User: The target is a WD40 domain containing protein from Trichuris, possibly just one domain of it: MSINRMVIYKDMLFCGTMPGLIVAYDINSADVVLEINAHSRPVTDLDANESTDQILSASEDSFIRIWHIGNVRDGQTNCSFSTSIANVPIVGACFANFDGSAFIASGYDYSTLFYFTQQQQQ

The starting design is a 70-residue minibinder: MKIYELDINKIKIDVEKGTITVAGKTYQITDKSPIGEKNPERIALLFIKDMLQSLSEEEAEEALDELEEN

Predicted starting complex, target first:
């Protein structure tokens, strides 16, 4: 099993894998806490936001997804947001602010960056 | 939801001076770690994220408008 990206969230390590799984491990015991069937192709990037208890995942399947991870030790997670950039394998993505309302993504061999925001304009 | 489509070719990064320039405006780079990344699209993403996070909401919107394609 190949791991492409890892992020720390509290006392857990979240790993994005080549099959498209995200696996959470307890840092102290190395036990598996939870597995998320997040993507159908390799996970290329992960980003954690402890302020919102979320991770963002991006994949070669062209999807960017946001997961609530505050209850993963109870076996609970959900996809709170999902979007895709049609026919663009994603190679990088991260939250752009601390409140989780904005994120940015890049595609393989693409000179365009995609900046997503849910904040309303005045 | 709003989606900005930003043109990577509009940024200039000067590693020696530690600056990023967008539309003639120059910003200081606070984190040079992206230079070690292999993927140039992700390098650009990380520098732009760092720059936008250092700006006020109004300044960030102006920078996004300047970077936007078309």
């Amino acid at each position: 099993m190949s791991i492409n990206r890892m992020v720390i969230y509290k006392d857990m390590l979240f790993c994005g894998t080549m099959p498209g799984l995200i696996v959470a491990y307890d840092i102290n015991s190395a036990d598996v806490v939870l597995e998320i069937n997040a993507h159908s192709r390799p996970v290329t990037d992960l980003d954690a936001n402890e302020s919102t208890d979320q991770i963002l995942s991006a994949s070669e399947d062209s999807f960017i997804r946001i997961w609530h991870i505050g209850n993963v030790r109870d076996g609970q997670t959900n996809c709170s947001f999902s979007t895709s950039i049609a026919n663009v394998p994603i190679v990088g993505a991260c939250f752009a602010n601390f409140d989780g309302s904005a994120f940015i993504a890049s595609g393989y061999d693409y000179s365009t960056l995609f900046y997503f925001t849910q904040q309303q304009q005045q | 939801m709003k989606i900005y489509e930003l043109d990577i070719n509009k940024i200039k990064i000067d590693v020696e001076k530690g600056t990023i320039t967008v539309a003639g405006k120059t910003y200081q780079i606070t984190d040079k770690s992206p230079i070690g990344e292999k993927n140039p699209e992700r390098i650009a993403l990380l520098f732009i994220k760092d720059m936008l996070q250092s700006l006020s909401e109004e300044e960030a919107e102006e920078a996004l408008d300047e970077l936007e394609e078309n």

Where does it sit?

Advisor: Its first strand pairs with the target's S111 to T117 through backbone hydrogen bonds. Its first helix lies across target V91 to A96 and I104, and its second touches target Y115 and Q121. All structures and binding effects here are model predictions, so experiments could show something different. Each mutant is compared with the reference, the best design so far.

User: Binder E41 hydrogen-bonds to target D109's backbone despite their like charges, and L45 rests on target G92, C94, I104 and A105. Is E41D with L45V a predicted gain in affinity?

Advisor: No, predicted affinity falls sharply. D41 meets target V91 and Y110 but loses the hydrogen bond, while V45 trades G92 for A93. Both side chains are shorter and may reach less well.

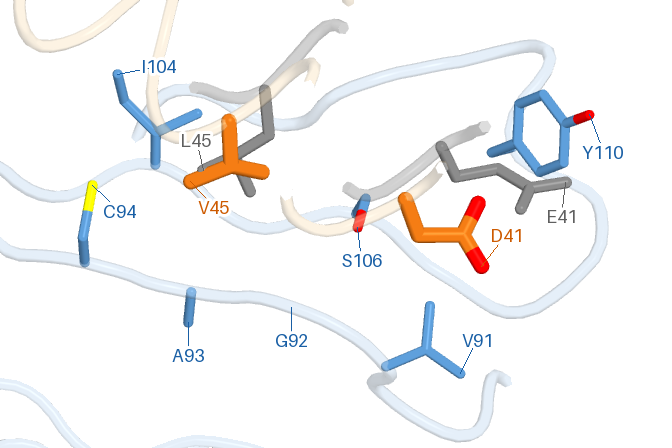
L45V and E41D near target V91, C94, I104 and Y110, with old side chains gray, new ones orange and target residues blue. Only one of the repeated predictions is pictured each time, with dashes for its possible hydrogen bonds; the text counts only contacts that most of the models share.

User: Binder K2 pairs with target T117's backbone, and E5 lies against target T112 and F114. I'm considering K2Y with E5L. Should it bind better or worse?

Advisor: Better, by prediction, and it becomes the reference. Y2 keeps the pairing and adds target Q118 to Q120, while binder Y4 gains a hydrogen bond to target Q121's backbone. L5 keeps the same neighbors. The ring probably gives the glutamine tail a surface to settle on, and leucine may suit F114 better than a charge does.

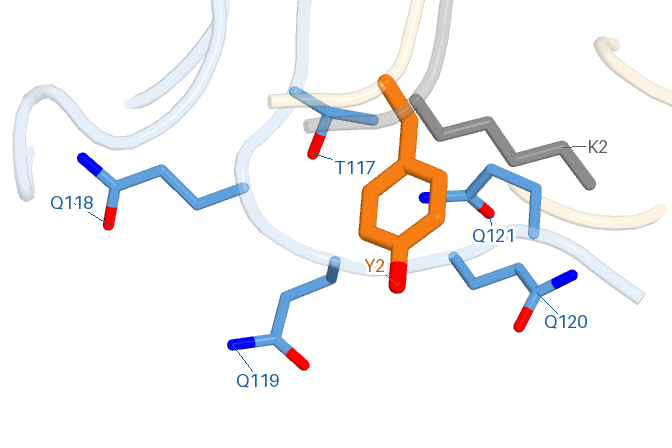
K2Y beside target T117 to Q121.

User: Binder D65 has no stable contact, and E69 hydrogen-bonds to target T112. Can you tell me whether D65N with E69T improves predicted affinity?

Advisor: No, it holds steady, so the reference stays. N65 bonds to target Q122's backbone, while T69 lets go of T112. Either both contacts matter little or the changes cancel.

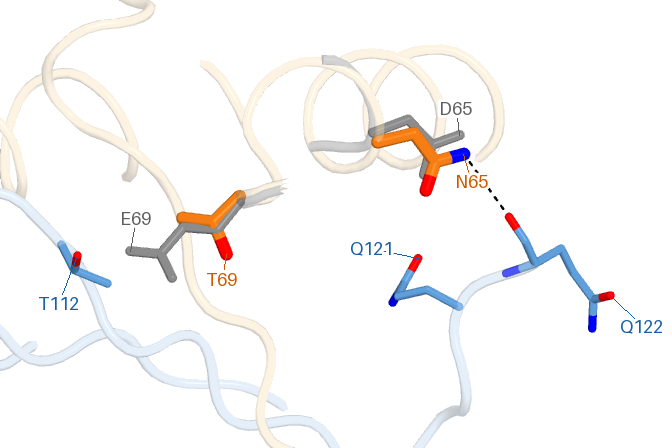
E69T and D65N with target T112, Q121 and Q122.

User: Binder M1 touches target F81 and F116 to Q118, L6 touches target L113 and Y115, and L52 grazes target I104 and Y115. Report the expected outcome of M1A, L6D and L52K.

Advisor: Likely severely impaired, with no reliable placement on the target. Shrinking one hydrophobic side chain and charging two others probably undermines the nonpolar interface, though their shares can't be separated.

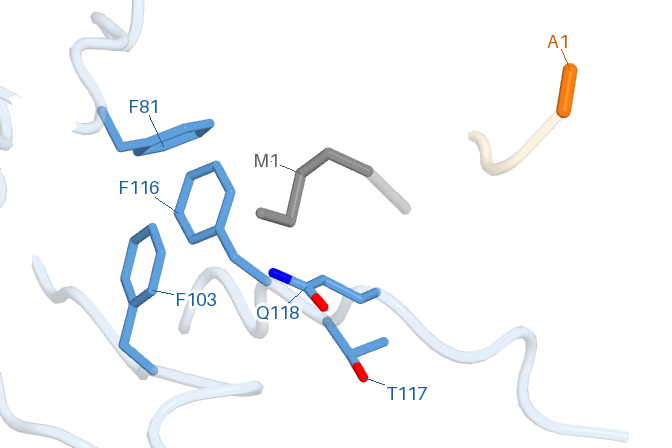
M1A, overlaid on the earlier pose, by target F81, F103 and F116.

User: Binder M1 has those same contacts, and E41 sits near target D109. Is M1L with E41V a predicted gain?

Advisor: No, predicted affinity drops. L1 keeps target F81, F116 and T117 but misses Q118, and V41 touches target Y110. Removing a like charge brings no net benefit here, perhaps because methionine's reach or glutamate's polarity is useful.

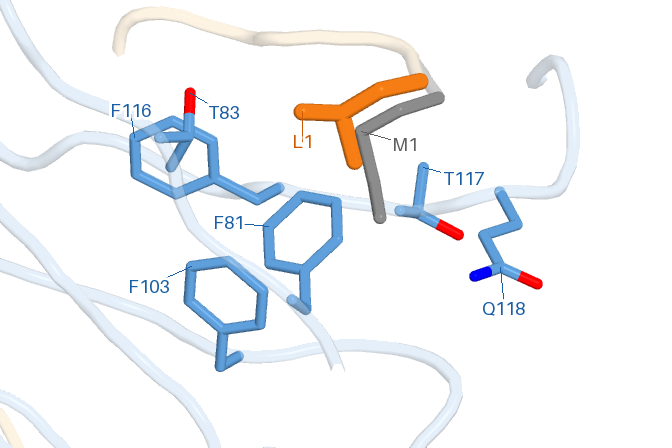
M1L among target F81, F116, T117 and Q118.

User: Binder I8 touches target S111 and L113, L45 covers target G92 to C94, I104 and A105, and E57 has no lasting contact. Would I8M, L45I and E57D be expected to bind better or worse?

Advisor: Better in the predictions, so all three carry forward. M8 adds target T112, I45 adds S106, and D57 reaches N97 and F98, bonding to the backbone of F98 and D99 despite D99's charge. Binder K49 also forms a salt bridge with target D47. Broader coverage may explain the gain, but no edit is isolated.

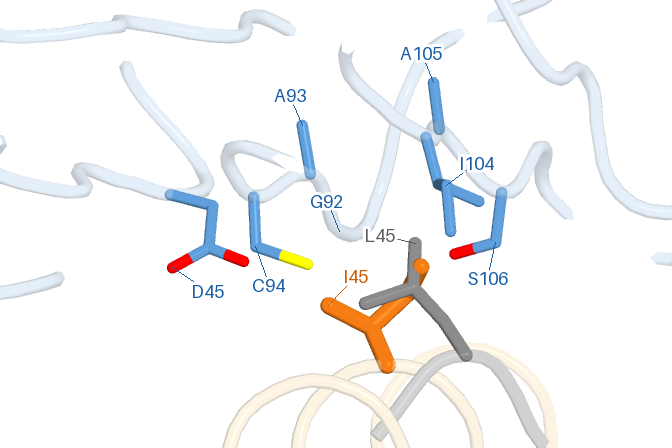
L45I against target G92 to C94 and I104 to S106.

User: Binder I3 rests on target F116, and E69 now only brushes target T112. Do I3V and E69V improve predicted affinity?

Advisor: No, it is about the same, and neither is kept. V3 still meets F116 and V69 still brushes T112, suggesting some tolerance at both positions.

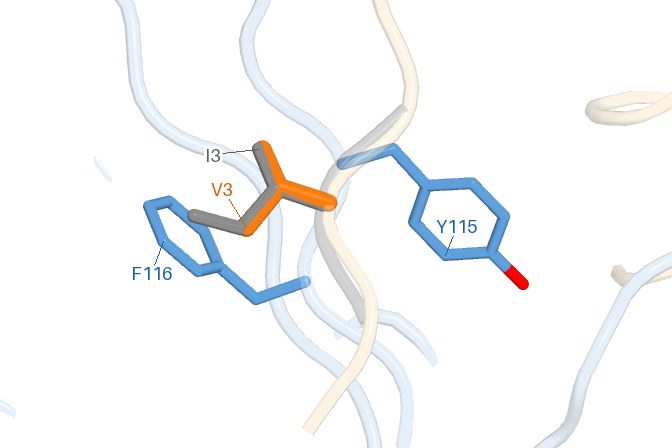
I3V beside target Y115 and F116.

User: Binder E61 skims target Y115, Q119 and Q121, L64 lies on target I104 and Y115, and E68 touches target Q121. What is expected of E61Y, L64H and E68D?

Advisor: Likely much weaker than the reference, with no dependable pose. Polar histidine may fit leucine's hydrophobic spot poorly, though the bulkier Y61 or shorter D68 could contribute.

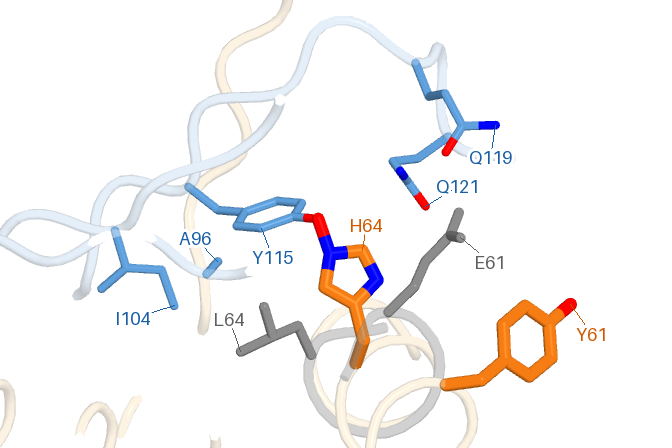
L64H and E61Y near target I104, Y115, Q119 and Q121.

User: Binder K49 bridges to target D47 and touches C94, while E69 grazes target T112. Is K49N with E69N a computed gain?

Advisor: No, computed affinity drops steeply. N49 touches target C94, A96 and I104 and bonds to F95's backbone, but the salt bridge is gone. N69 still grazes T112. Since other replacements of E69 are tolerated, losing lysine's charge and reach is the likelier cause.

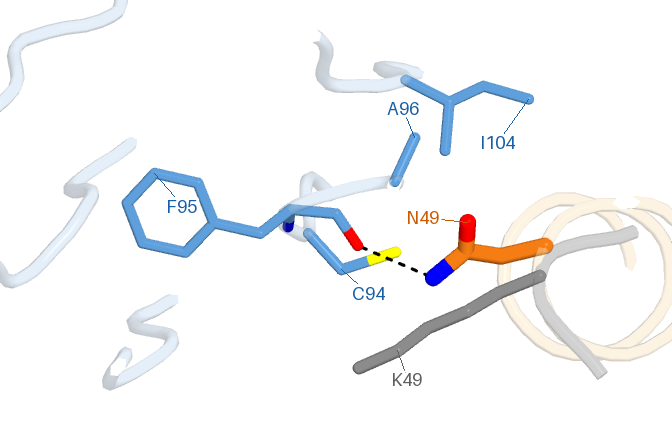
K49N by target C94 to A96 and I104, with the old binder overlaid on the new pose.

User: Binder Y2 lies along target T117 to Q120, and E68 touches target Q121. If I choose Y2K with E68N, is predicted binding better or worse?

Advisor: Far worse. K2 retains only T117, N68 has no stable partner, and binder Y4 loses target Q121. The glutamine tail appears to lose much of its support.

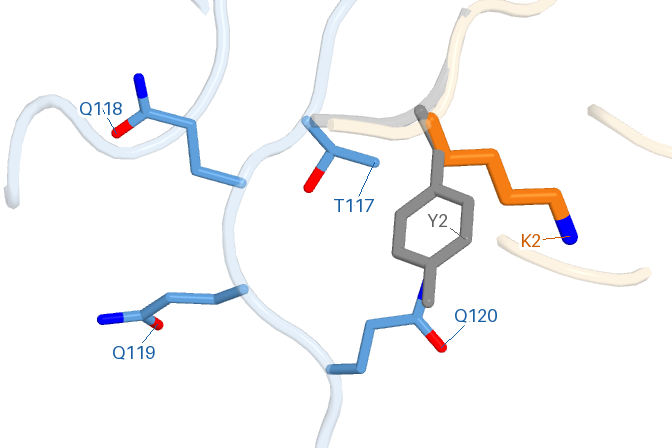
Y2K alongside target T117 to Q120.

User: Binder Y4 pairs with target Y115 and touches T117, Q120 and Q121, while L52 touches target A96. Can you say whether Y4H with L52P improves predicted affinity?

Advisor: No, it falls heavily, and the binder's position becomes uncertain. Proline lacks the backbone NH a helix needs, and histidine offers less surface than tyrosine. Either could be responsible.

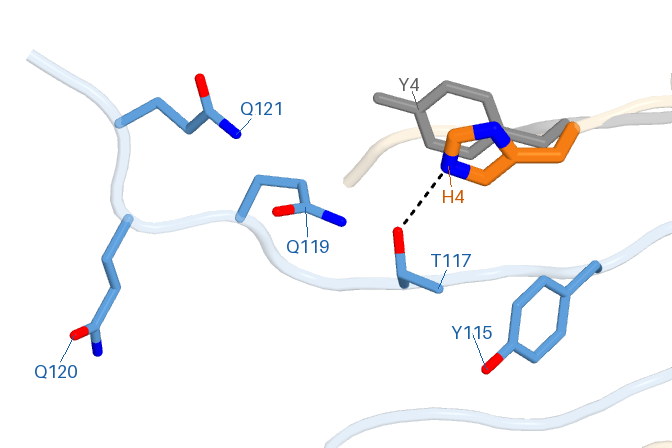
Y4H near target Y115, T117, Q120 and Q121.

User: Binder Y2 covers target T117 to Q120, and E41, near target D109, makes a backbone hydrogen bond with S106. Give the expected outcome of Y2K with E41Q.

Advisor: Likely greatly impaired. Q41 touches S106 without that bond. K2 again holds only T117, and binder Y4 again loses target Q121, which points toward the shared Y2K edit.

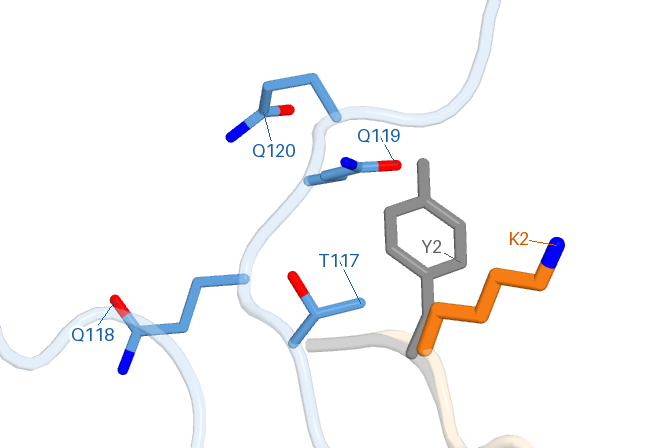
Y2K with target T117, Q118, Q119 and Q120.

User: Binder I11 grazes target L113, E41 sits by target S106 and D109, and L46 grazes target R5. Are I11F, E41R and L46H together a predicted gain?

Advisor: No, predicted affinity declines. F11 settles on L113, and R41 touches target V91, S106, D109 and Y110 while bonding to the backbone of G107 and Y110. H46 has no steady contact. However, binder I45 loses target A105 and S106, and binder K49 loses packing against target D47, so the new contacts may come at the cost of the helix's seating.

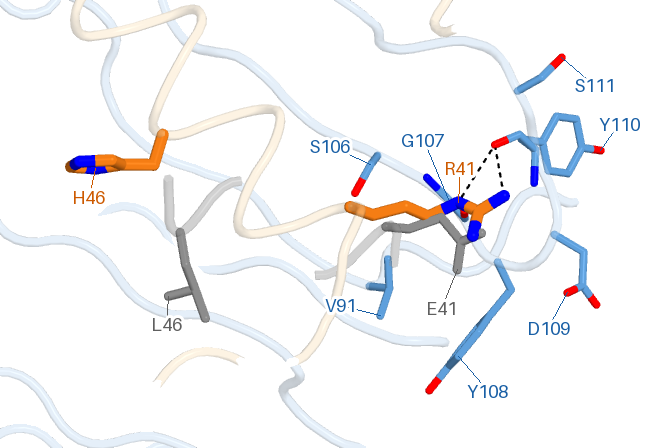
E41R and L46H with target V91 and S106 to S111.

User: Binder L6 pairs with target L113 and rests on it and Y115, while L55 brushes target F98. Should L6K with L55I bind better or worse?

Advisor: Much worse, by prediction, and no convincing pose emerges. As with L6D, a charge lands between hydrophobic target side chains, where shedding its water is probably costly. L55I is not tested alone.

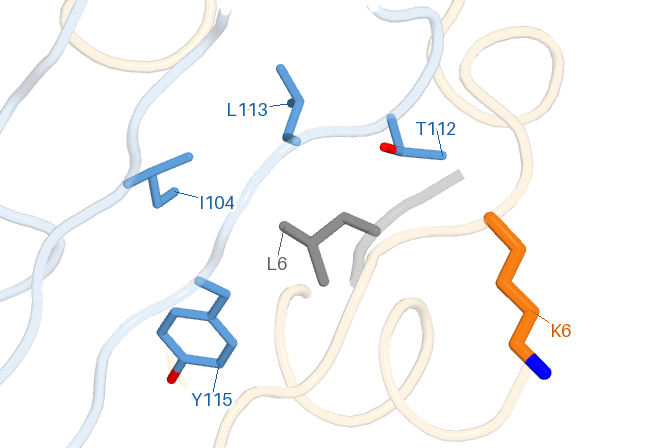
L6K, overlaid on the earlier pose, near target I104, L113 and Y115.

User: Binder Y2 spans target T117 to Q120, and I3 touches target F116. Does Y2K with I3V improve predicted affinity?

Advisor: No, it drops markedly. V3 touches target F114 and F116, but K2 keeps only its backbone pairing, and binder Y4 loses target Q121. I3V appears harmless alongside E69V, so this is the clearest case for tyrosine at position 2.

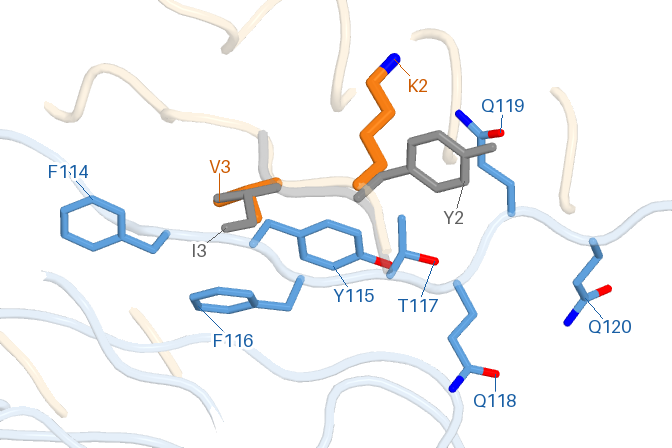
Y2K and I3V along target F114 to Q120.

User: Binder L6 lies on target L113 and Y115, and E68 on target Q121. Report the expected outcome of L6I with E68D.

Advisor: Likely far below the reference. I6 keeps leucine's contacts, but D68 and binder Y4 both lose Q121. A looser target tail or a poorer fit for isoleucine could matter, though the contacts don't fully explain so large a drop.

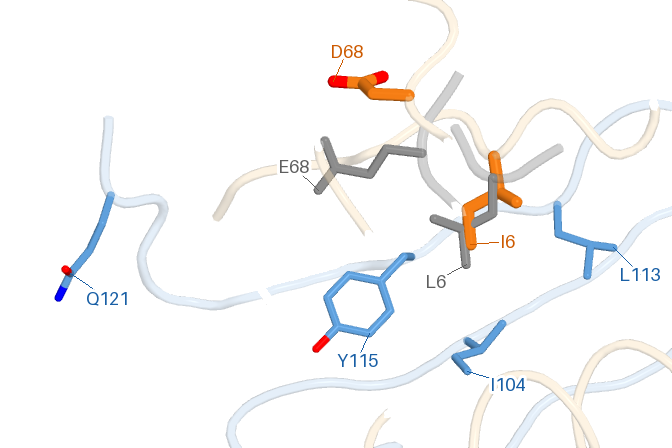
L6I and E68D with target I104, L113, Y115 and Q121.

User: Binder Q53 barely reaches target F98, and E61 skims target Y115, Q119 and Q121. Is Q53L with E61T a predicted gain?

Advisor: Yes, predicted affinity improves, making this the reference. L53 packs against target N97 and F98, T61 only grazes Q121, and binder E37 gains a salt bridge with target R5. Leucine plausibly suits the aromatic F98 better than glutamine does, although E61T may contribute.

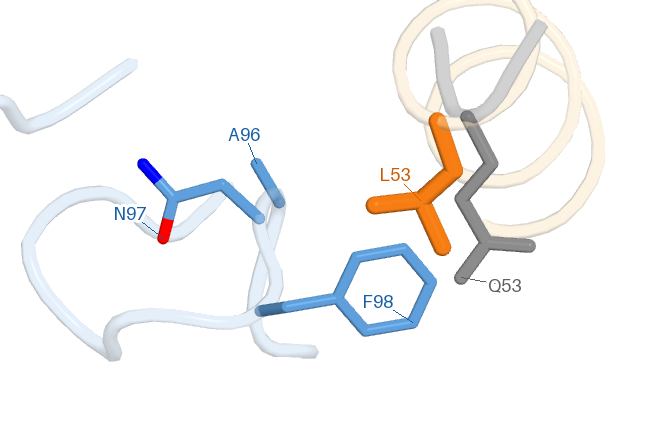
Q53L by target A96 to F98, with the old binder overlaid on the new pose.

User: Binder I3 touches target F116, I48 touches target I104, and K49 bridges to target D47 while touching C94 and F95. Would I3V, I48L and K49R be expected to bind better or worse?

Advisor: Worse in the predictions, so the reference stands. V3 adds target F114 and L48 keeps I104, but R49 retains only C94, and binder Y4 loses target Q121. The missing salt bridge echoes K49N, suggesting that lysine's shape matters as well as its charge.

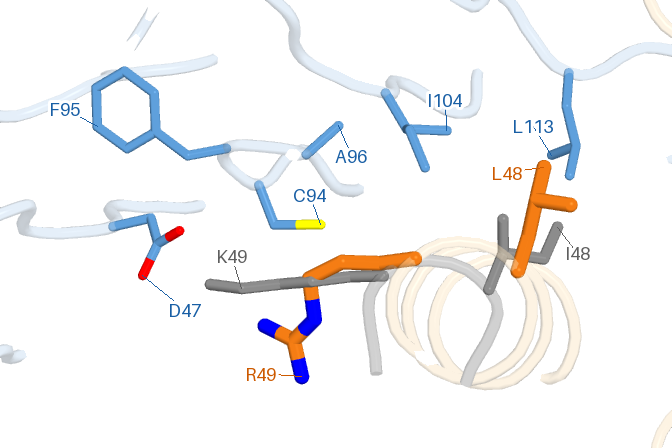
K49R and I48L near target D47, C94, F95 and I104.

User: Which design is best overall?

Advisor: The one carrying K2Y, E5L, I8M, L45I, Q53L, E57D and E61T. It is predicted to bind far better than the start, with a confidently modelled interface: MYIYLLDMNKIKIDVEKGTITVAGKTYQITDKSPIGEKNPERIAILFIKDMLLSLSDEEATEALDELEEN

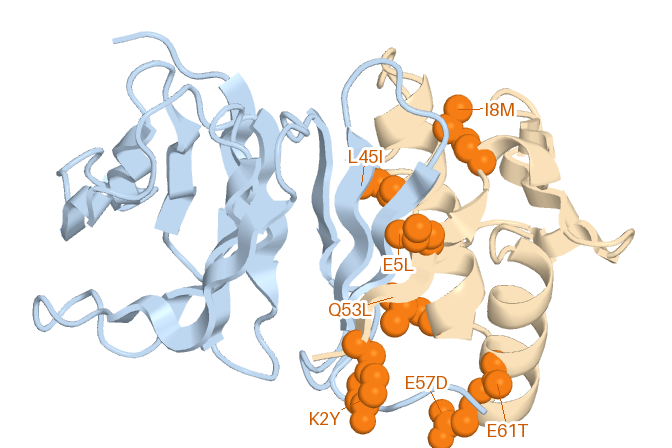
The final complex, target pale blue and binder pale orange, with side chains that differ from the start as orange spheres.

User: What does this target want from a binder?

Advisor: The predictions favor a strand paired with target S111 to T117 and lined with hydrophobic side chains. Binder M1 meets target F81 and F116, L5 meets F114, L6 meets L113 and Y115, and M8 meets S111 and L113. Tyrosines at binder positions 2 and 4 hold the glutamine tail, with the strongest evidence for position 2.

On the helices, they favor I45 over target G92 to C94 and I104, L53 against target F98, and L64 against target Y115. Salt bridges flank that packing, chiefly binder K49 with target D47, along with binder R42 with target D45 and binder E37 with target R5. Binder positions 3, 65 and 69 look tolerant.

They disfavor a charge at binder position 6, lysine at 2, replacing K49 and proline in the first helix. Every mutant altering E41 or E68 also fares worse, so the like charge between binder E41 and target D109 is no obvious thing to fix. Because all edits come in groups, these single-position preferences remain inferences.